Designing a minibinder for a DUF3859 domain-containing protein from Rhodobacterales

Target sequence: MRRIAGLAILALPVALAAQETVPEAGDYISPALGHFEAGVFCAPPTEGAEPAPDTVAGMTHVVTEAPDFVSHGRSVPAVPGVGFGATTGFKGPFGRDGIEMRVTHPPFPGLGATRQSFETWIGPAADPGITFYQFDHDYELVTGDWVMEAWDGDSLVYRLVFTVVPPELLPDLAGICGYEDLLGMAGPGAMAG

Starting binder: MTIEEIIDALAPQIRDEEAKRRALEALEASGGDYEPAAAWRIFMEARFRAKYGEDYPFGYRRI

This is the structural model for those sequences.
């Protein structure tokens, strides 16, 4: 005598687990990507600039080396010199040019801007590149959800949701990028040397 | 992949004829069979330098 309608175990866990276990992070990663890594890093020096009329600053910075991640999380301290984003690469032999990055963020004070976009590229997985946002200006230090999306035409490549928080909530991460020199080391070192 | 196969895959992405010519010259100057990822990067670097100038530092983007 069987007490178990065994079909419920096989069919129900598959369907219900897919619906109940969906992460709340809001991230999307296209199966077209063969490389994906995301997080927080110390912003590298700029090596140049490219016009970007759909950004508040009117430009994007060019960097020649990808920075190392200091966190793979999605929590970002609102401090100058911190950046966040992803290294990505497409499956197959070639990357894609003409990628639209869309950044949605809380309103910048005084400016009201909530969206920025710029054109970039994504390399192949064998030579992945990074695309990121960096805090350069005080008006950018707004706490809340920052959504980064990469679009290949009408096809979403990835969506990342970062949460920008006050630096005191992440003191170790906030201090890694030389943030301590800006925060508490303001006294000139005349006595220290 | 041969250089001709790489050119056929990549060249249609470039509308600026001078940038296209410079990109193809850079690929040919590299010689031999190419690893596709390396060829793609050479092509993109040449394209961007043709558009923005020889000192353009091809690299990653940030705001």
């Amino acid at each position: 005598m069987r007490r178990i309608a065994g079909l419920a175990i096989l069919a129900l866990p598959v369907a219900l687990a897919a619906q109940e276990t969906v992460p709340e992070a809001g991230d999307y990663i296209s199966p077209a990507l063969g490389h994906f890594e995301a997080g927080v890093f110390c912003a590298p020096p700029t090596e140049g600039a490219e016009p970007a009329p759909d950004t508040v600053a009117g430009m994007t910075h060019v960097v020649t080396e990808a920075p190392d991640f200091v966190s793979h999380g999605r929590s970002v301290p609102a401090v100058p010199g911190v950046g966040f984003g992803a290294t990505t690469g497409f499956k197959g032999p070639f990357g894609r040019d003409g990628i639209e990055m869309r950044v949605t963020h809380p309103p910048f004070p005084g400016l009201g801007a909530t969206r920025q976009s710029f054109e970039t590229w994504i390399g192949p997985a064998a030579d992945p590149g990074i695309t990121f946002y960096q805090f350069d200006h005080d008006y950018e230090l707004v706490t809340g959800d920052w959504v980064m999306e990469a679009w290949d035409g009408d096809s979403l490549v990835y969506r990342l949701v970062f949460t920008v928080v006050p630096p005191e909530l992440l003191p170790d991460l906030a201090g890694i990028c030389g943030y301590e020199d800006l925060l508490g080391m303001a006294g000139p070192g005349a006595m220290a040397g | 992949m041969t250089i001709e196969e790489i050119i056929d895959a990549l060249a249609p992405q470039i509308r600026d004829e001078e940038a296209k010519r410079r990109a193809l010259e850079a690929l040919e100057a590299s010689g031999g069979d190419y690893e596709p990822a390396a060829a793609w990067r050479i092509f993109m670097e040449a394209r961007f330098r043709a558009k923005y100038g020889e000192d353009y530092p091809f690299g990653y983007r940030r705001i």

All structures and binding effects described here are computed, and however believable, none has been measured.

Problem 1. The starting binder is the first reference, the design to beat. Its loop residue Gly59 makes a backbone hydrogen bond to target Trp121. What does Gly59→Phe do?

Solution. Predicted binding is about unchanged, and Gly59 stays. The ring only grazes target Thr64, and the binder shifts, losing hydrogen bonds to target Trp121 and Val63 while finding other contacts.

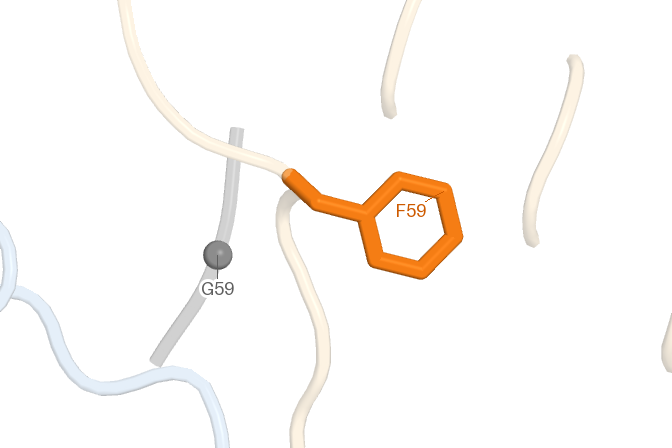
Gly59→Phe, with the old binder laid onto the new pose; old side chains are gray, new ones orange and target residues blue, though none is near enough to appear here. In every panel, a dashed line is a polar contact in that particular model; the text counts only contacts that most of the models share.

Problem 2. Binder Arg47, in helix 3, forms a salt bridge with target Asp97, while loop residue Pro57 rests on target Glu47 and Val62. How do Arg47→Ala and Pro57→Glu fare together?

Solution. The pair ranks worse and is dropped. No reliable pose emerges. Losing the salt bridge or placing an acid near target Glu47 could each be responsible.

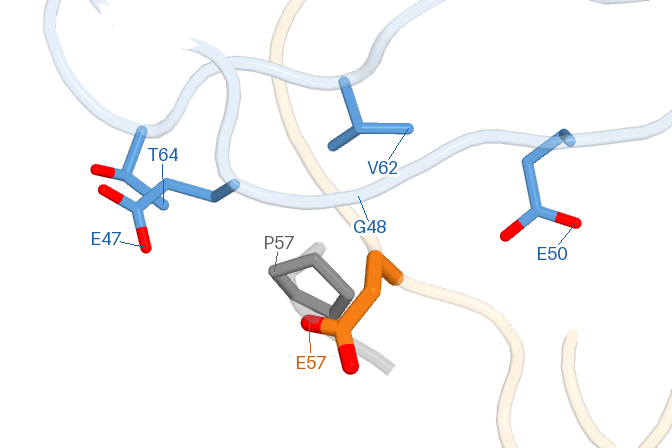
Pro57→Glu beside target Glu47, Glu50 and Val62.

Problem 3. Binder Trp40, in helix 3, lies against target Phe94, Gly95, Trp121, Gly123 and Pro124. What follows from Trp40→Phe?

Solution. The replacement is predicted to strengthen binding and enters the reference. Phe40 keeps those contacts and adds target Arg96, suggesting that the smaller, nonpolar ring fits this site more comfortably.

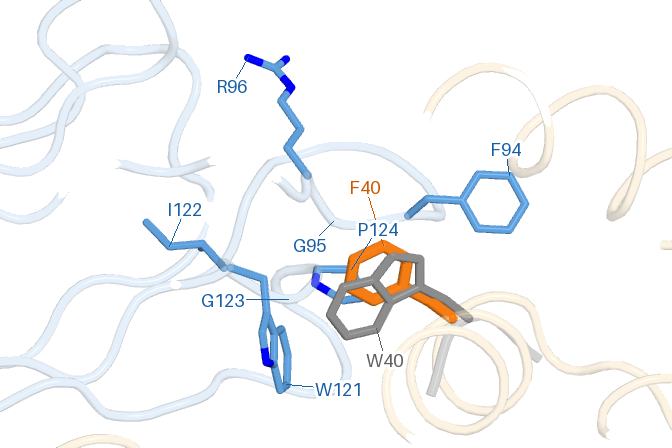
Trp40→Phe among target Phe94, Arg96 and Trp121.

Problem 4. Binder Pro36, in helix 3, sits against target Pro93 and Phe94. What is the effect of Pro36→Phe?

Solution. The design ranks far worse, so Pro36 remains. The binder cannot be placed with confidence, perhaps because a large ring suits this target loop less well than compact proline.

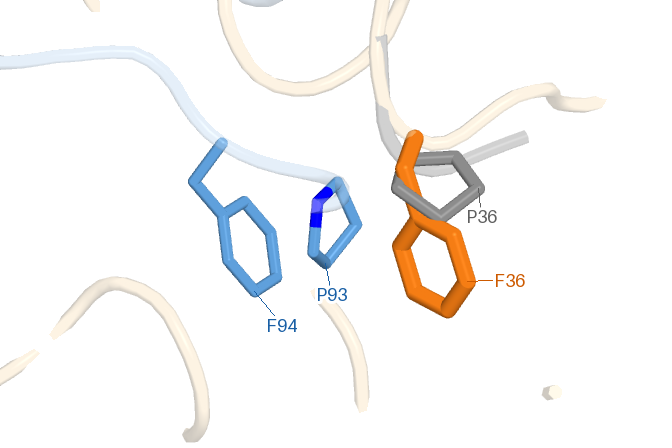
Pro36→Phe next to target Pro93 and Phe94.

Problem 5. Binder Phe40 occupies the site around target Phe94 and Trp121, and the binder's loop residue Phe58 also touches that tryptophan. What happens with Phe40→Tyr and Phe58→Asn?

Solution. Together they are predicted to impair binding severely, and neither is kept. The pose is unreliable. A hydroxyl may be hard to bury at position 40, and asparagine gives up an aromatic contact, but this round cannot separate the two.

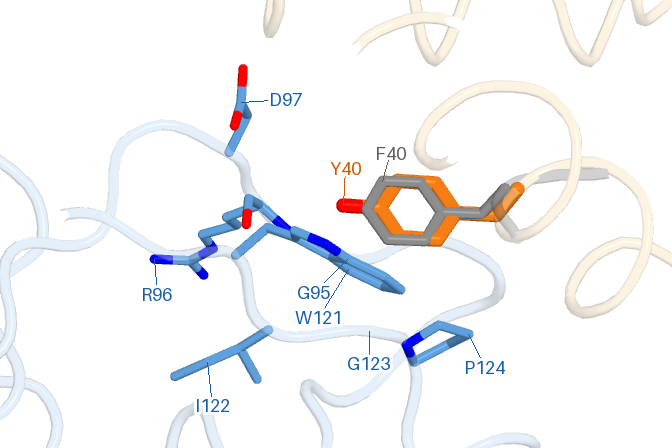
Phe40→Tyr near target Arg96, Asp97 and Trp121.

Problem 6. How does Pro36→Ile fare where the binder meets target Pro93 and Phe94?

Solution. It is predicted to weaken binding greatly and is discarded. The pose is again uncertain. Hydrophobicity alone seems insufficient, and proline's shape or backbone constraint probably matters.

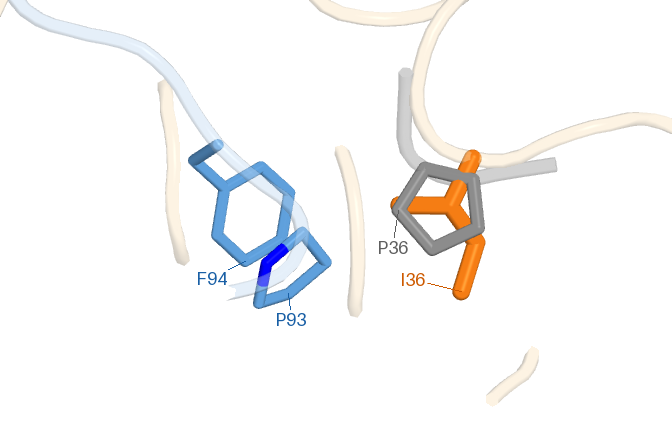
Pro36→Ile facing target Pro93 and Phe94.

Problem 7. Binder Pro36 touches target Pro93 and Phe94, while loop residue Tyr56 hydrogen-bonds to target Glu50 and leans on target Val62. What comes of Pro36→Asn with Tyr56→Phe?

Solution. This combination ranks worse, and the reference stands. With no dependable pose, the cause could be the loss of proline, of tyrosine's hydrogen-bonding hydroxyl, or of both.

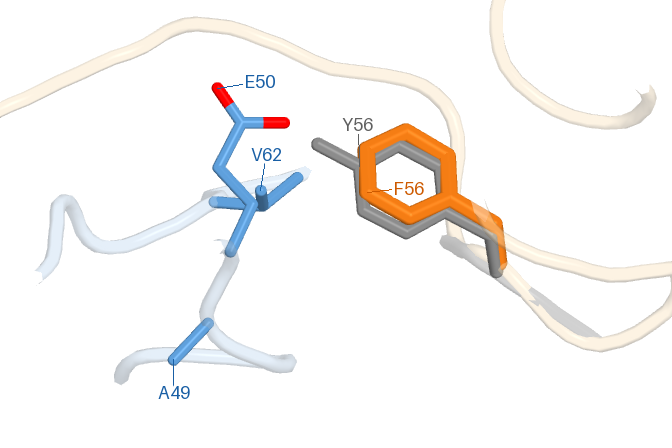
Tyr56→Phe beside target Ala49, Glu50 and Val62.

Problem 8. In the reference, binder Pro57 rests on target Glu47. What does Pro57→Val do?

Solution. Valine is predicted to improve binding and is carried forward. It only brushes target Glu47, Val62 and Thr64. Elsewhere, binder Tyr60 gains contact with target Trp121 and binder Arg62 forms a salt bridge with target Asp136, although some hydrogen bonds disappear. Removing proline may let the neighbouring binder strand settle differently.

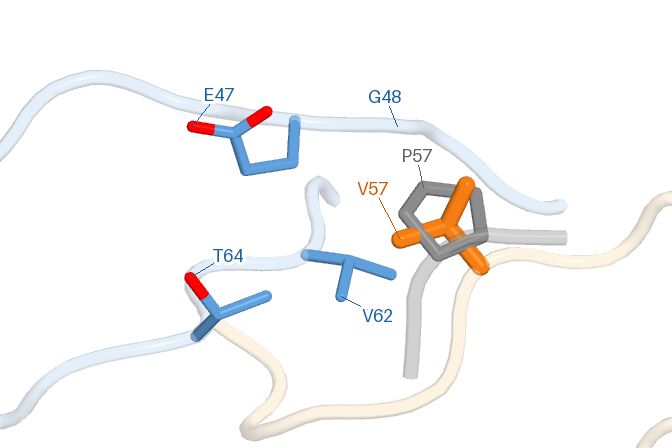
Pro57→Val near target Glu47, Val62 and Thr64.

Problem 9. In binder helix 3, Ala37 lightly touches target Pro93, Pro124 and Asp127, and Arg47 pairs with target Asp97. How do Ala37→Gly and Arg47→Asn fare?

Solution. They rank far worse and are set aside. No trustworthy pose results. Glycine may destabilize the helix, and asparagine cannot form the salt bridge, so either could contribute.

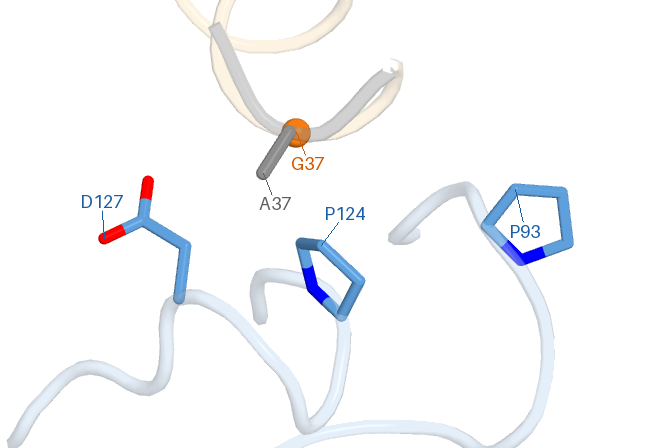
Ala37→Gly by target Pro93, Pro124 and Asp127.

Problem 10. Binder Phe40 lies against target Phe94, Arg96 and Trp121, while binder Val57 skims target Glu47, Val62 and Thr64. What follows from Phe40→Tyr with Val57→Pro?

Solution. The pair is predicted to weaken binding sharply, so Phe40 and Val57 stay. The pose is uncertain. Restoring proline undoes an earlier gain, and tyrosine has now appeared in two large setbacks, which casts suspicion on its hydroxyl.

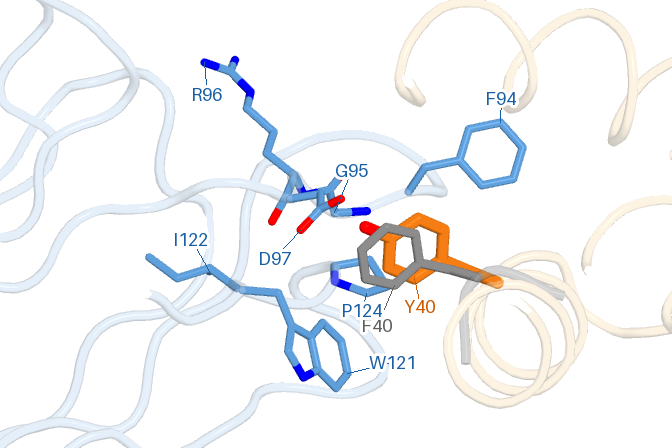
Phe40→Tyr among target Phe94, Asp97 and Trp121.

Problem 11. Arg62, in the binder's strand, pairs its backbone with target His61, touches target Phe132 and Gln134, and forms a salt bridge with target Asp136. What is the effect of Arg62→Glu?

Solution. The charge reversal is predicted to impair binding, and arginine is retained. Glutamate preserves the backbone pairing and packing and adds contact with target Val63, so the lost salt bridge is the likely cost.

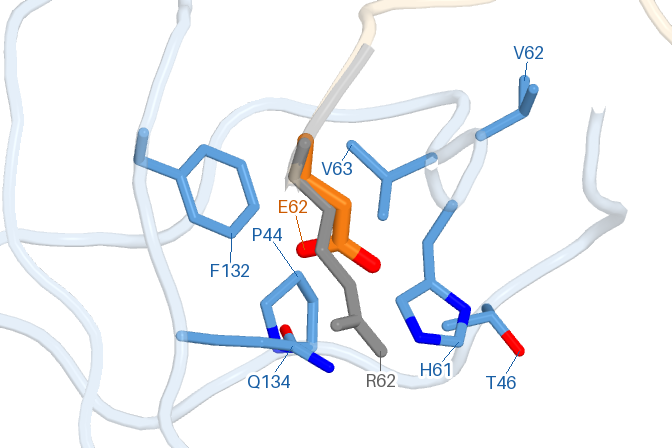
Arg62→Glu beside target His61, Val63, Phe132 and Gln134.

Problem 12. Binder Ala9, in helix 1, contacts target Phe94. What happens with Ala9→Glu?

Solution. The design ranks about level with the reference, which keeps Ala9. Glutamate still touches target Phe94, and a salt bridge appears between binder Lys51 and target Glu119. Position 9 seems to have room for a longer, charged side chain.

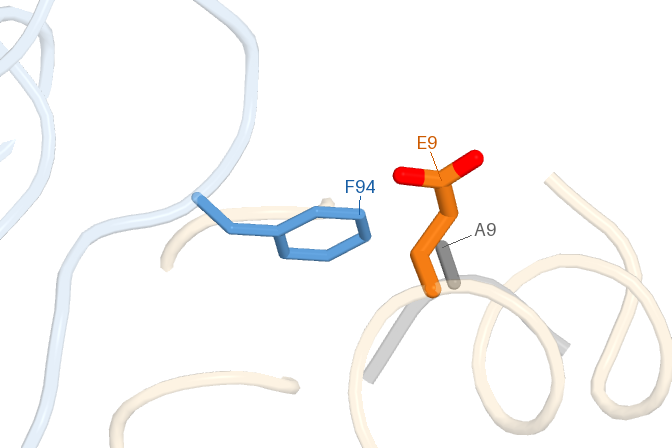
Ala9→Glu next to target Phe94.

Problem 13. Binder Phe48, in helix 3, leans on target Trp121. What does Phe48→Tyr do?

Solution. Predicted binding hardly moves, and the replacement is not adopted. Tyrosine keeps the contact and hydrogen-bonds to target Asp97, a bond that may only repay the cost of displacing water.

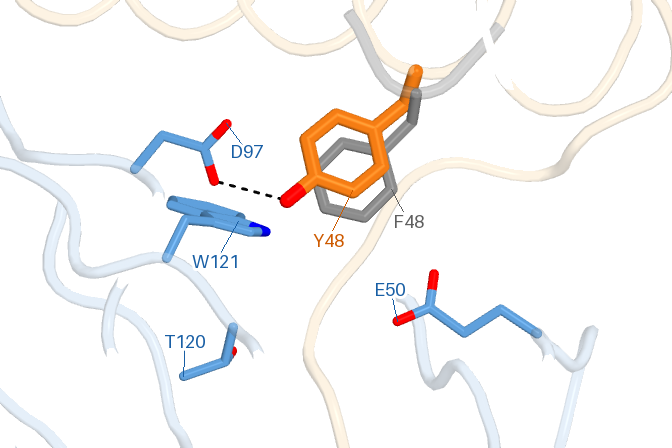
Phe48→Tyr near target Asp97 and Trp121.

Problem 14. Binder Phe48 touches target Trp121. Binder Arg61, in the strand, forms a salt bridge with target Glu50, bonds to the backbone of target Glu119 and contacts target Thr60, Phe118 and Thr120. How do Phe48→Lys and Arg61→Gln fare?

Solution. The pair ranks better and becomes the reference. Lys48 leaves target Trp121 and takes over the salt bridge with target Glu50. Gln61 keeps the backbone bond and hydrogen-bonds to target Glu50, Thr60 and Thr120. The two may complement each other, and neither can be credited alone.

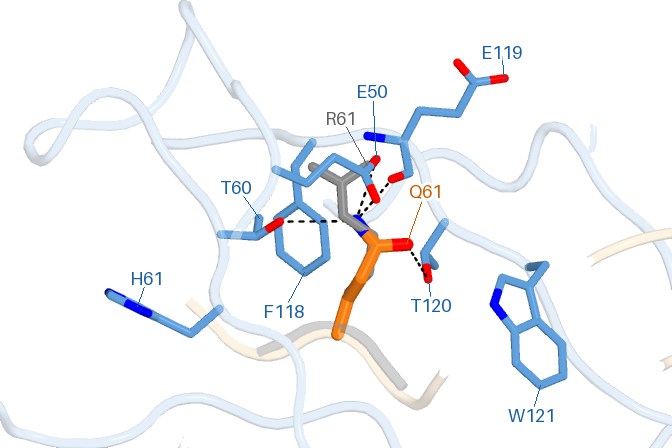
Arg61→Gln among target Glu50, Thr60, Glu119 and Thr120.

Problem 15. Binder Lys48 now pairs with target Glu50. What comes of Lys48→Val?

Solution. Binding is predicted to weaken greatly, so lysine stays. Valine scarcely reaches target Glu50, and binder Val57 loses contact with target Glu47. With Arg61 gone, that glutamate at target position 50 probably depends on Lys48 for a positive partner.

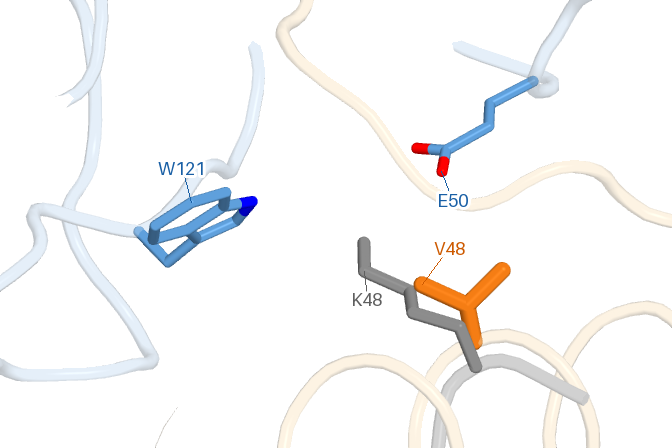
Lys48→Val beside target Glu50 and Trp121.

Problem 16. Binder Ala23, in helix 2, makes no lasting contact with the target. What is the effect of Ala23→Met?

Solution. Methionine is predicted to improve binding and is kept. It makes no lasting contact either, and binder Ile6 stops touching target Phe94, so the contacts do not explain the gain.

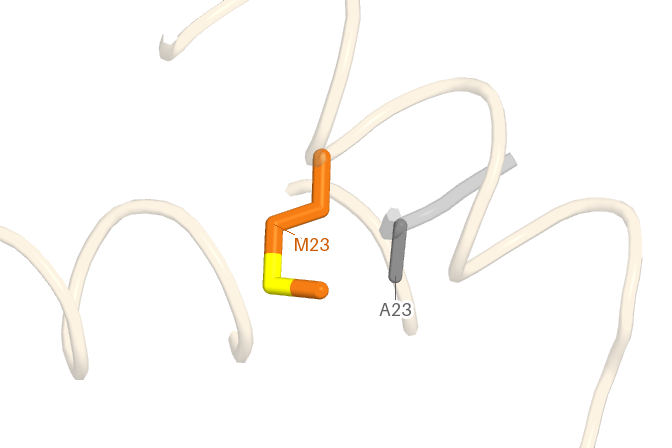
Ala23→Met, with no target residue near enough to be drawn.

The best design overall carries Ala23→Met, Trp40→Phe, Phe48→Lys, Pro57→Val and Arg61→Gln. It ranks far better than the starting binder, and its interface is predicted with confidence.

Final binder: MTIEEIIDALAPQIRDEEAKRRMLEALEASGGDYEPAAAFRIFMEARKRAKYGEDYVFGYQRI

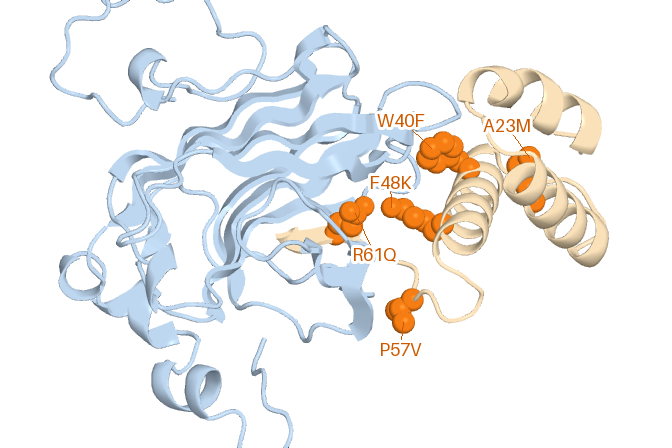
The final complex, with the target pale blue, the binder pale orange and side chains that differ from the start as orange spheres.

The predictions favor a binder that covers target Phe94 and Trp121 with nonpolar side chains, notably proline at binder position 36 and phenylalanine at 40 and 58. They also favor a strand, binder Tyr60 to Ile63, whose backbone pairs with target His61, Val63, Phe132 and Gln134. It has hydrophobic packing at both ends, a hydrogen-bonding glutamine at 61 accompanied by lysine at 48, and valine at 57 in the preceding loop.

The target's acids are best met, in these models, by positive charges: binder Arg41 for target Asp127, Arg47 for target Asp97, Lys48 for target Glu50 and Arg62 for target Asp136. The predictions disfavor replacing binder Pro36, removing the charge at 48 once Arg61 is gone, and reversing the charge at 62. Tyrosine at 40 and loss of Arg47 also look unfavorable, though each appears only alongside another replacement.